Interviewer: The target is a DUF1801 domain-containing protein from Mycobacteriaceae, and the binder is a minibinder of 67 residues. Here are the sequences.

Target sequence: MGDVDHYIESLPSGDERAELVRVHRLICTRVDDVGQATSYGMPCYTYRGRPVAAVIVRKKHIAWYPYSGRVLSELADRLDGHPSSPGCLRFTVDTPLSAELVSQLLAIRMRQIEDAQNDLGSPT

Starting binder sequence: FRFRNKKEEKEAEEEVIRLFRNKRTRKQAFELLKRFAVIAFKQGDEDFYDKLIDLLYFLEEEAKRLQ

The two are predicted to dock like this:
């Protein structure tokens, strides 16, 4: 059982845990050979050994952390009106991330990871 | 690690950036910021954690430029 699995199991039964399970399935079907780890203190998904996303329940929202300051900026105003900062996209059970947006967030970050490894850089 | 006003926040950010631009202190500054992020996450300080994450991402991009 990985760090994300432990985190999801630690959540109280209810709508937020169900939404985390939905997003978990979306990520696992879209990221090849997806892994789990802890980075910056939070449980995260990995692609090729690098953090690709974290999804964390907060007091008044759920947070998507893209592990790059350039993922959300590449999407700009295509974030479906979800609140954001450079490093965090926010959603709720009532205004969930669409499957399409999840795919776009992951694709951009996965491409960054692929590009960094093609330059023979060490994992960070 | 909290700021009480915009002037103090800006001064602290400038100091962190200065330490990061110095190759001798860059790694130590980065590791210290990461430790603060872990602490903020464990304490449930959502707003502070997100500010630290934004700064860490900015500094990661700055490090690529400074190579």

Interviewer: How does the starting design sit?

Designer: It lays helices 2 and 3 across strands and loops of the target. From helix 2, the binder's Phe41 covers the target's Gly41, Met42, Pro43, Ile56 and Arg58, while Lys34 lies against Tyr40 and Val38 against Gly41. From helix 3, Glu46 meets Arg58 and Lys59, Tyr49 touches Met42 and Tyr65, and Asp50 pairs with Arg90. Further along, Asp54 and Tyr57 reach the loops around Gly87 and Tyr67, and Glu61 rests on Arg70. Every structure and every binding effect discussed here is computed; none is measured in a laboratory.

Interviewer: The first mutant carries three mutations: alanine 37 to tryptophan, phenylalanine 41 to tryptophan, and tyrosine 57 to phenylalanine. What happens?

Designer: Computed binding goes down sharply, so the starting design remains the baseline. Trp37 covers Tyr40, and Trp41 keeps the old contacts of Phe41 while adding a hydrogen bond to the backbone of Gly41. Phe57, however, loses the hydrogen bond to the backbone of Tyr67, and Val38, Ile53 and Asp54 each lose a contact. Perhaps the two bulky tryptophans disturb their neighbors, but the three mutations can't be separated.

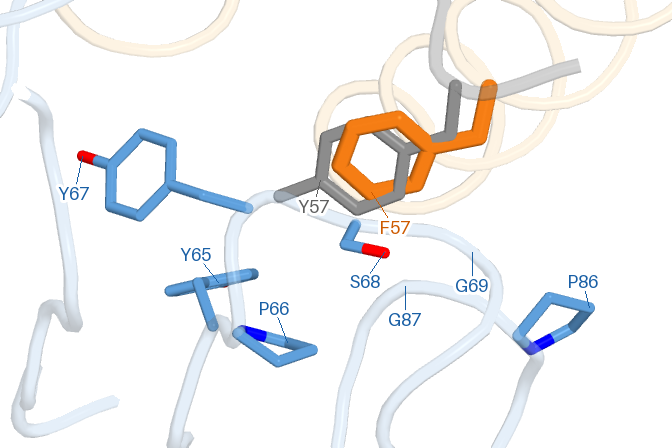
Tyrosine 57 to phenylalanine, with the old side chain in gray, the new one in orange and target residues including Tyr67, Ser68 and Gly87 in blue. In every panel, a dashed line is a polar contact in that particular model; the description keeps to bonds found in a majority of the models.

Interviewer: Next is tyrosine 49 to histidine, on helix 3. How does it fare?

Designer: This mutation is expected to enhance affinity, and it becomes part of the baseline. Tyr49 bonds to the backbone of Tyr40 and touches Met42 and Tyr65. His49 gives up Tyr65 but keeps the other two contacts and adds a hydrogen bond to Arg58. Nearby, Asp50 gains a salt bridge with Arg58. A likely reason is that a smaller, more polar ring suits a spot beside an arginine.

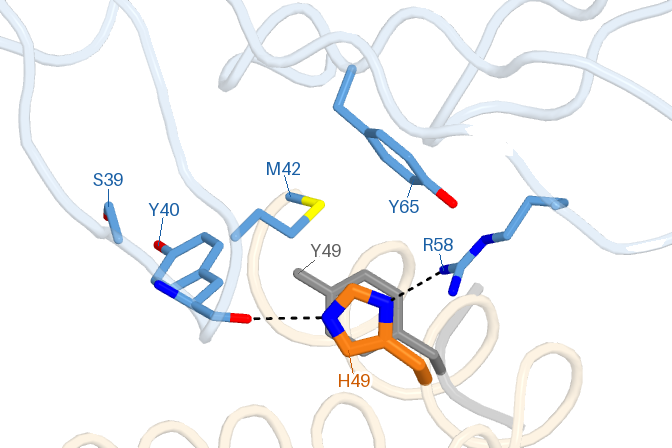
Tyrosine 49 to histidine, beside the target's Tyr40, Met42, Arg58 and Tyr65.

Interviewer: On that baseline, what does tyrosine 57 to histidine do?

Designer: Predicted affinity stays about level, and the mutation is not carried forward. In the baseline, Tyr57 spans Tyr40, Pro66, Tyr67, Ser68, Gly69 and Gly87, with hydrogen bonds to the backbone of Tyr67 and Gly87. His57 keeps only Tyr67, Ser68 and Gly69. So many lost contacts might suggest a penalty, and the model doesn't show why there is none.

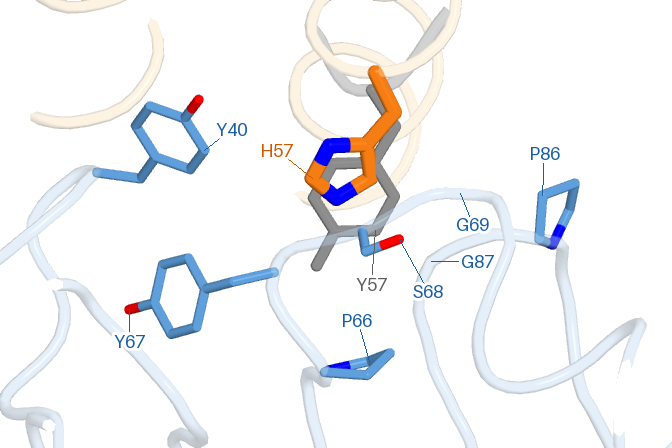
Tyrosine 57 to histidine, near the target's Tyr67, Ser68, Gly69 and Gly87.

Interviewer: What about histidine 49 to asparagine?

Designer: It is expected to hurt, so His49 stays. Asn49 still bonds to Arg58, but it loses both the hydrogen bond to the backbone of Tyr40 and the contact with Met42. The shorter side chain, which has no ring, probably can't serve all three partners at once.

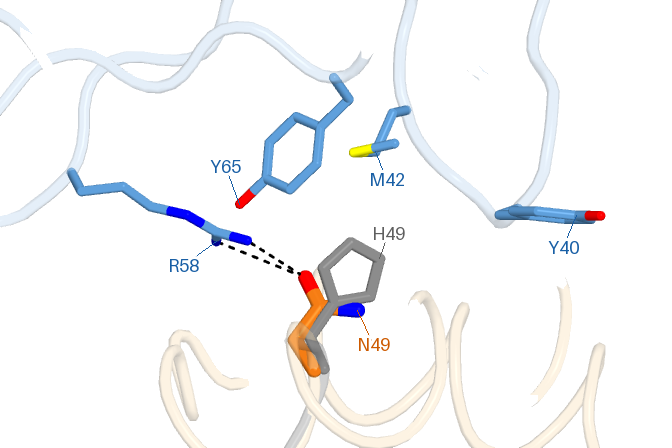
Histidine 49 to asparagine, with the target's Tyr40, Met42 and Arg58.

Interviewer: The next mutant combines phenylalanine 41 to tyrosine, glutamate 46 to aspartate, and tyrosine 57 to phenylalanine. Where does it land?

Designer: Computed binding barely moves, and the baseline is unchanged. Tyr41 touches the same residues as Phe41. Asp46 forms salt bridges with Arg58 and Lys59 and still bonds to the backbone of Lys59. Phe57 loses both of Tyr57's hydrogen bonds. The gains at 46 may offset the losses at 57, though the mutant can't confirm that.

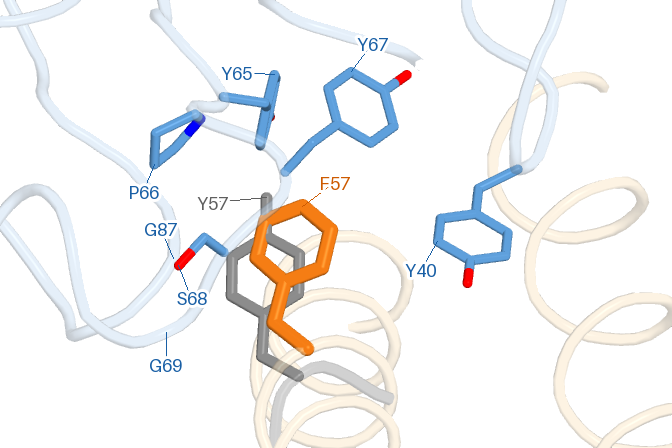
Tyrosine 57 to phenylalanine, near the target's Tyr40, Pro66, Tyr67 and Gly87.

Interviewer: Now phenylalanine 41 to asparagine, alone. What is its effect?

Designer: Predicted affinity is lower, and Phe41 stays. The phenylalanine lies on Gly41, Met42, Pro43 and Ile56. Asn41 gives up that packing for hydrogen bonds to Arg58 and the backbone of Gly41. The likely problem is a small polar group where the target offers a largely apolar surface.

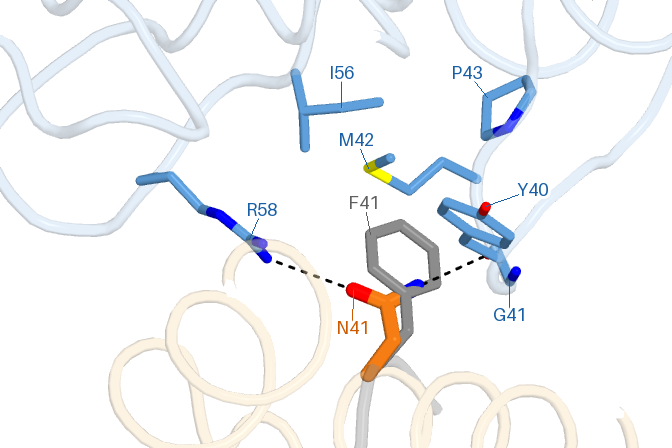
Phenylalanine 41 to asparagine, over the target's Gly41, Met42, Pro43, Ile56 and Arg58.

Interviewer: And the mutant with phenylalanine 41 to tyrosine, glutamate 46 to threonine, and leucine 56 to phenylalanine?

Designer: It is computed to be strongly unfavorable, and none of the three is kept. Thr46 touches Arg58 but loses Lys59 altogether, including the hydrogen bond to its backbone. Tyr41 no longer reaches Pro43 or Ile56, while Phe56 still sits against Tyr40. Losing a negative charge beside Arg58 and Lys59 may contribute, but the blame can't be assigned to one mutation.

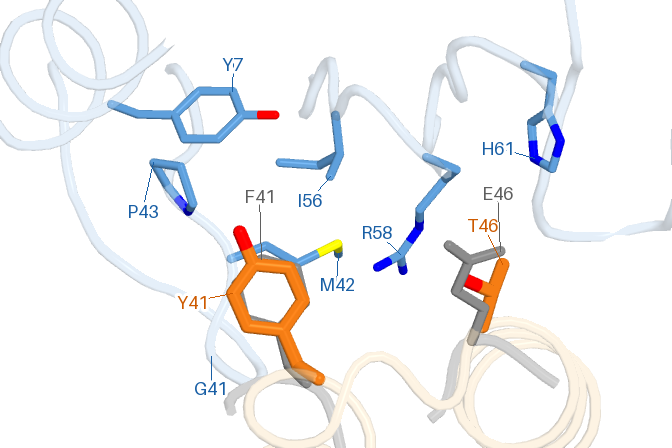
Phenylalanine 41 to tyrosine and glutamate 46 to threonine, near the target's Met42, Pro43, Ile56 and Arg58.

Interviewer: Phenylalanine 41 to leucine keeps the position apolar. How does it do?

Designer: Computed binding falls steeply, and the baseline holds. Leu41 touches Gly41 and Met42 but no longer Pro43 or Ile56. His49 also loses its hydrogen bond to the backbone of Tyr40. Being apolar doesn't seem to be enough here; the breadth of an aromatic ring probably matters.

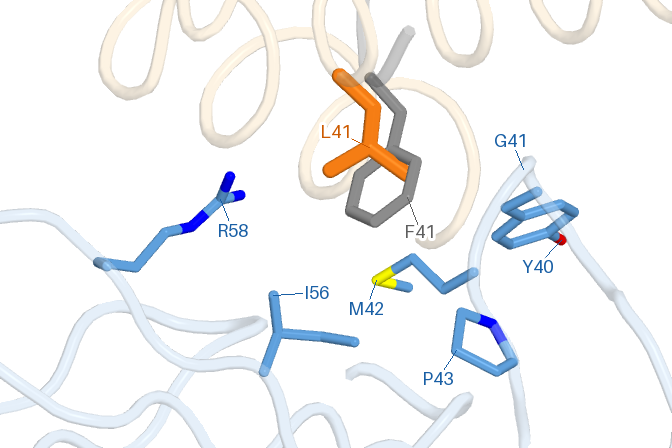
Phenylalanine 41 to leucine, over the target's Gly41, Met42, Pro43 and Ile56.

Interviewer: Then aspartate 54 to glutamate, facing the loop at Pro86. What follows?

Designer: Predicted affinity is higher, so Glu54 joins His49 in the baseline. The contacts don't explain it: Asp54 touches Pro86 and bonds to the backbone of Gly87, whereas Glu54 keeps only Pro86. The negative charge is preserved, but the source of the gain remains unclear.

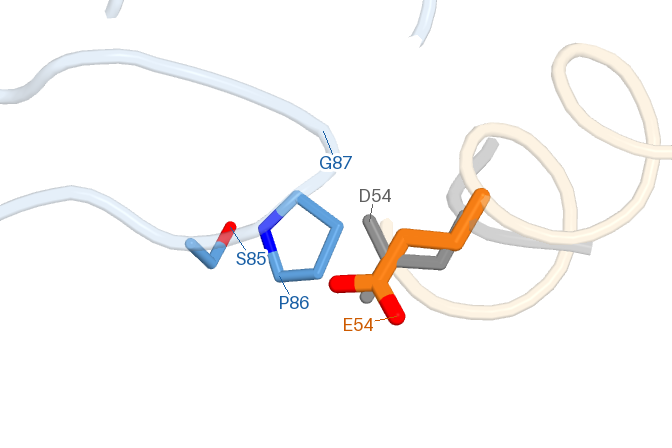
Aspartate 54 to glutamate, at the target's Ser85, Pro86 and Gly87.

Interviewer: The next mutant has glutamate 46 to tyrosine, glutamate 60 to glutamine, and glutamate 61 to isoleucine. What is the result?

Designer: This one is expected to reduce affinity, and the baseline stands. Tyr46 keeps Arg58 but loses Lys59, and Ile61 still touches Arg70 without the salt bridge that Glu61 makes. Gln60 keeps the hydrogen bond to Tyr40. Removing negative charge near basic target residues is a plausible cause, shared among mutations that aren't tested separately.

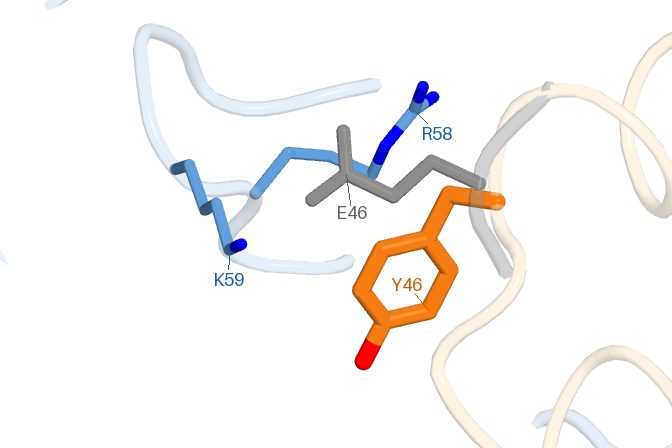
Glutamate 46 to tyrosine, beside the target's Arg58 and Lys59.

Interviewer: What does aspartate 47 to glutamate change?

Designer: Essentially nothing in computed binding, and it isn't adopted. Neither Asp47 nor Glu47 has a steady contact with the target. The swap also keeps the charge, so a flat result is unsurprising.

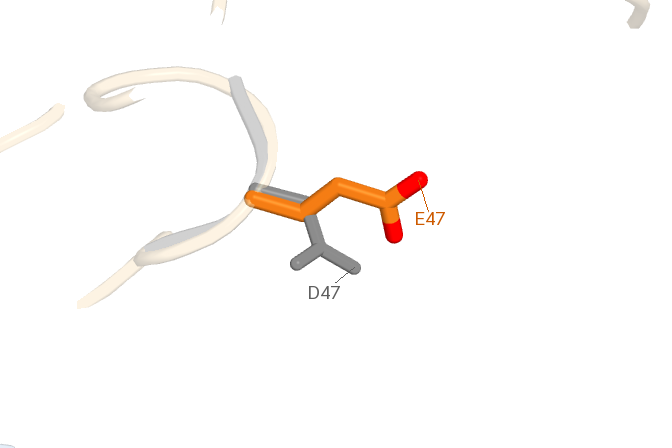
Aspartate 47 to glutamate, with no target residue close enough to be drawn.

Interviewer: Tyrosine 57 to histidine comes up again, now with Glu54 in the baseline. Same answer?

Designer: No, this time it is expected to hurt, and Tyr57 remains. His57 keeps Tyr67, Ser68 and Gly69 but loses Tyr40, Pro66, Pro86 and Gly87, along with both hydrogen bonds to the target's backbone. Glu54 also lets go of Pro86. With Asp54 the same mutation is neutral, so the effect of residue 57 seems to depend on its neighbor at 54.

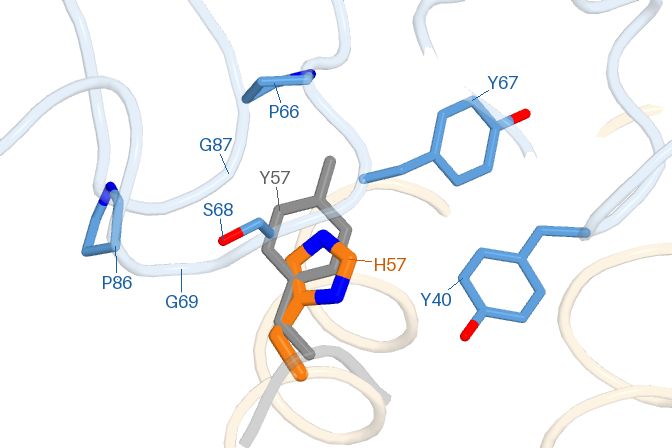
Tyrosine 57 to histidine in the Glu54 background, near the target's Tyr67, Ser68, Pro86 and Gly87.

Interviewer: How about lysine 34 to isoleucine, on helix 2?

Designer: There is no real shift in predicted affinity, and Lys34 stays. Both side chains lie against Tyr40. That contact apparently doesn't need a positive charge.

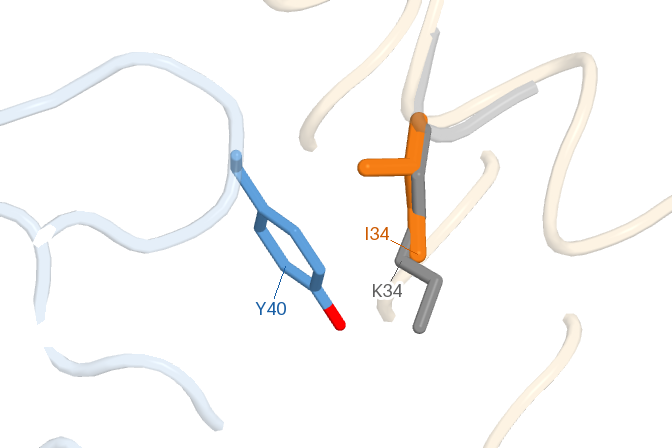
Lysine 34 to isoleucine, against the target's Tyr40.

Interviewer: Now a mutant with leucine 33 to alanine, glutamate 54 back to aspartate, and tyrosine 57 to histidine. What does the model say?

Designer: Computed binding goes up, and all three mutations enter the baseline beside His49. Asp54 bonds to Ser85 and the backbone of Gly87 while still touching Pro86. His57 holds Tyr67, Ser68 and Gly69 and adds a hydrogen bond to the backbone of Ser68. Residue 33 has no steady target contact before or after. Aspartate 54 and histidine 57 may suit each other, but the share owed to Ala33 is unknown.

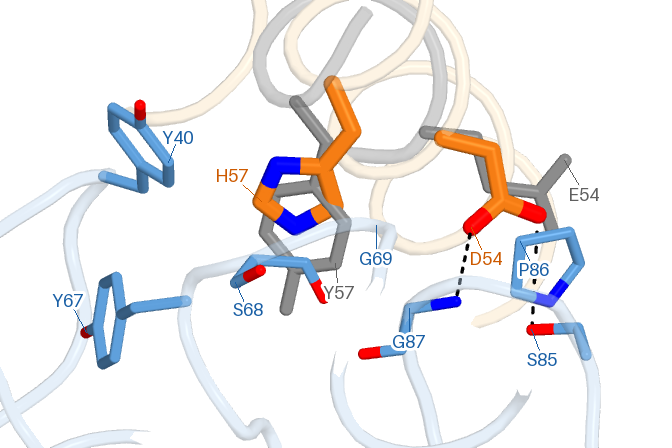
Glutamate 54 to aspartate and tyrosine 57 to histidine, near the target's Tyr67, Ser68, Ser85 and Gly87.

Interviewer: On this baseline, what does alanine 37 to glutamate do?

Designer: It is predicted to be very damaging, so Ala37 stays. Alanine rests on Tyr40, while Glu37 hardly meets it. His49 loses its hydrogen bond to the backbone of Tyr40, and Ile53 shifts from Tyr40 to Gly87. A larger, charged side chain probably fits poorly against that aromatic residue.

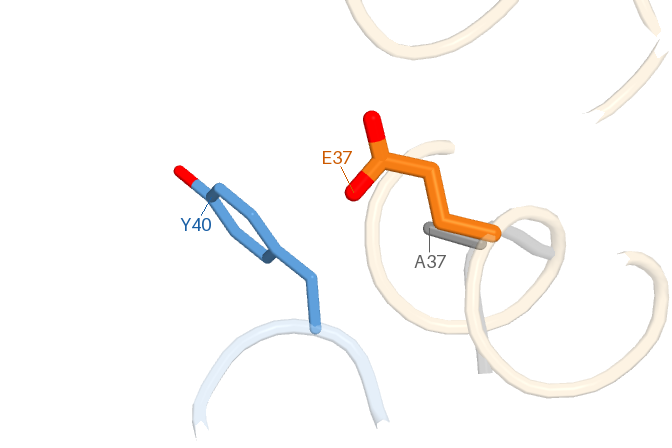
Alanine 37 to glutamate, facing the target's Tyr40.

Interviewer: And glutamate 46 to lysine?

Designer: Predicted affinity is much lower, and Glu46 is retained. Lys46 still touches Arg58 but loses Lys59 and the hydrogen bond to its backbone. Charge offers a simple explanation: a positive side chain now faces two positive target residues.

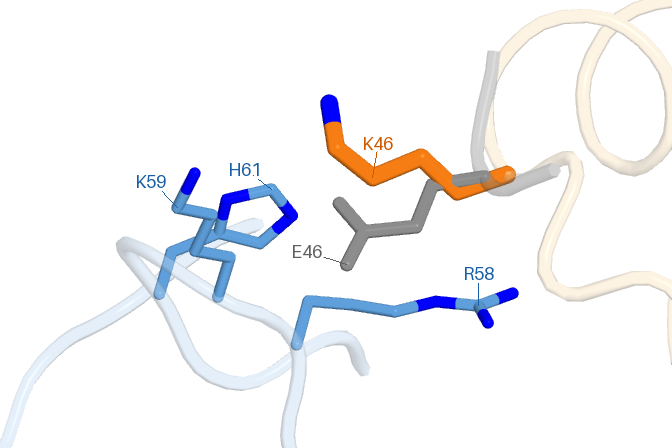
Glutamate 46 to lysine, near the target's Arg58, Lys59 and His61.

Interviewer: What about isoleucine 53 to valine?

Designer: The model sees no meaningful difference, and Ile53 stays. Valine touches Tyr40 and Tyr65 just as isoleucine does. The two are similar apolar side chains, so the small loss of size seems tolerable.

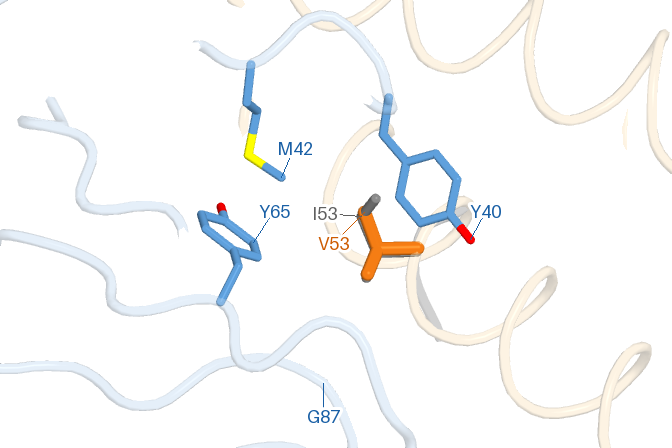
Isoleucine 53 to valine, near the target's Tyr40, Met42 and Tyr65.

Interviewer: And phenylalanine 41 to tyrosine, by itself?

Designer: Computed binding is about even, and Phe41 is kept. Tyr41 still covers Gly41, Met42 and Ile56, though it loses Pro43 and Arg58. Keeping the aromatic ring probably preserves most of what matters.

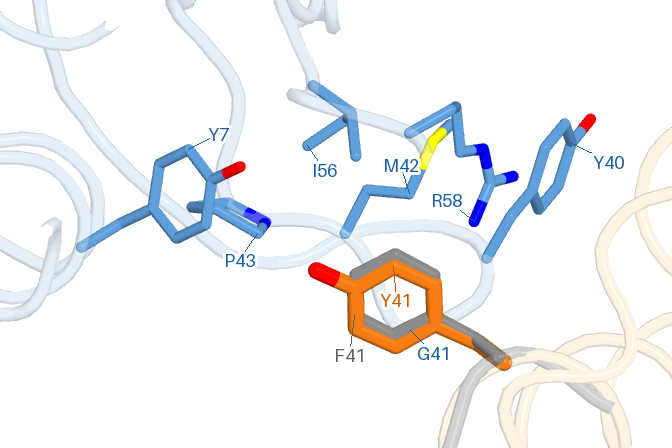
Phenylalanine 41 to tyrosine, over the target's Gly41, Met42, Pro43, Ile56 and Arg58.

Interviewer: Which design stands at the end?

Designer: The mutant that brings in Ala33, Asp54 and His57 on top of His49. Asp54 matches the starting design, so the net changes are leucine 33 to alanine, tyrosine 49 to histidine, and tyrosine 57 to histidine. Its predicted affinity is far higher than the starting design's, though whether it truly binds is unknown.

Final binder sequence: FRFRNKKEEKEAEEEVIRLFRNKRTRKQAFELAKRFAVIAFKQGDEDFHDKLIDLLHFLEEEAKRLQ

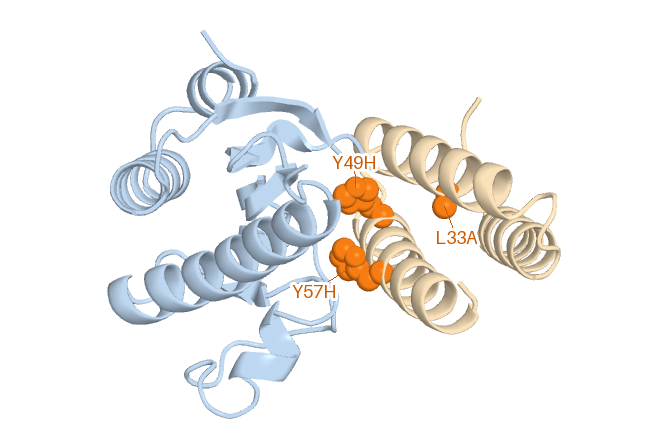
The whole final complex, with the target in pale blue, the binder in pale orange and the side chains that differ from the start as orange spheres.

Interviewer: So what does this target want from a binder?

Designer: The predictions favor an aromatic side chain at 41, over Gly41, Met42, Pro43 and Ile56. Phenylalanine and tyrosine score alike there, while leucine and asparagine lose; tryptophan appears only in a poor combination.

At 46, facing Arg58 and Lys59, they favor an acid. Lysine is strongly unfavorable alone, and threonine and tyrosine appear only in mutants that lose. At 49, histidine is preferred to both tyrosine and asparagine, linking Tyr40, Met42 and Arg58.

Position 37 is best kept small and apolar against Tyr40: glutamate is costly, and tryptophan is doubtful because it is tested only in company. Positions 54 and 57 need to be chosen together. Histidine 57 is part of the best design with aspartate 54, but is expected to hurt beside glutamate 54.

There is freedom at 34, 47 and 53, at least for the single swaps seen here. Glu61 offers a salt bridge to Arg70 that seems worth keeping, though its loss is never tested alone. The main things to avoid are positive charge near Arg58 and Lys59, and losing the aromatic ring at 41.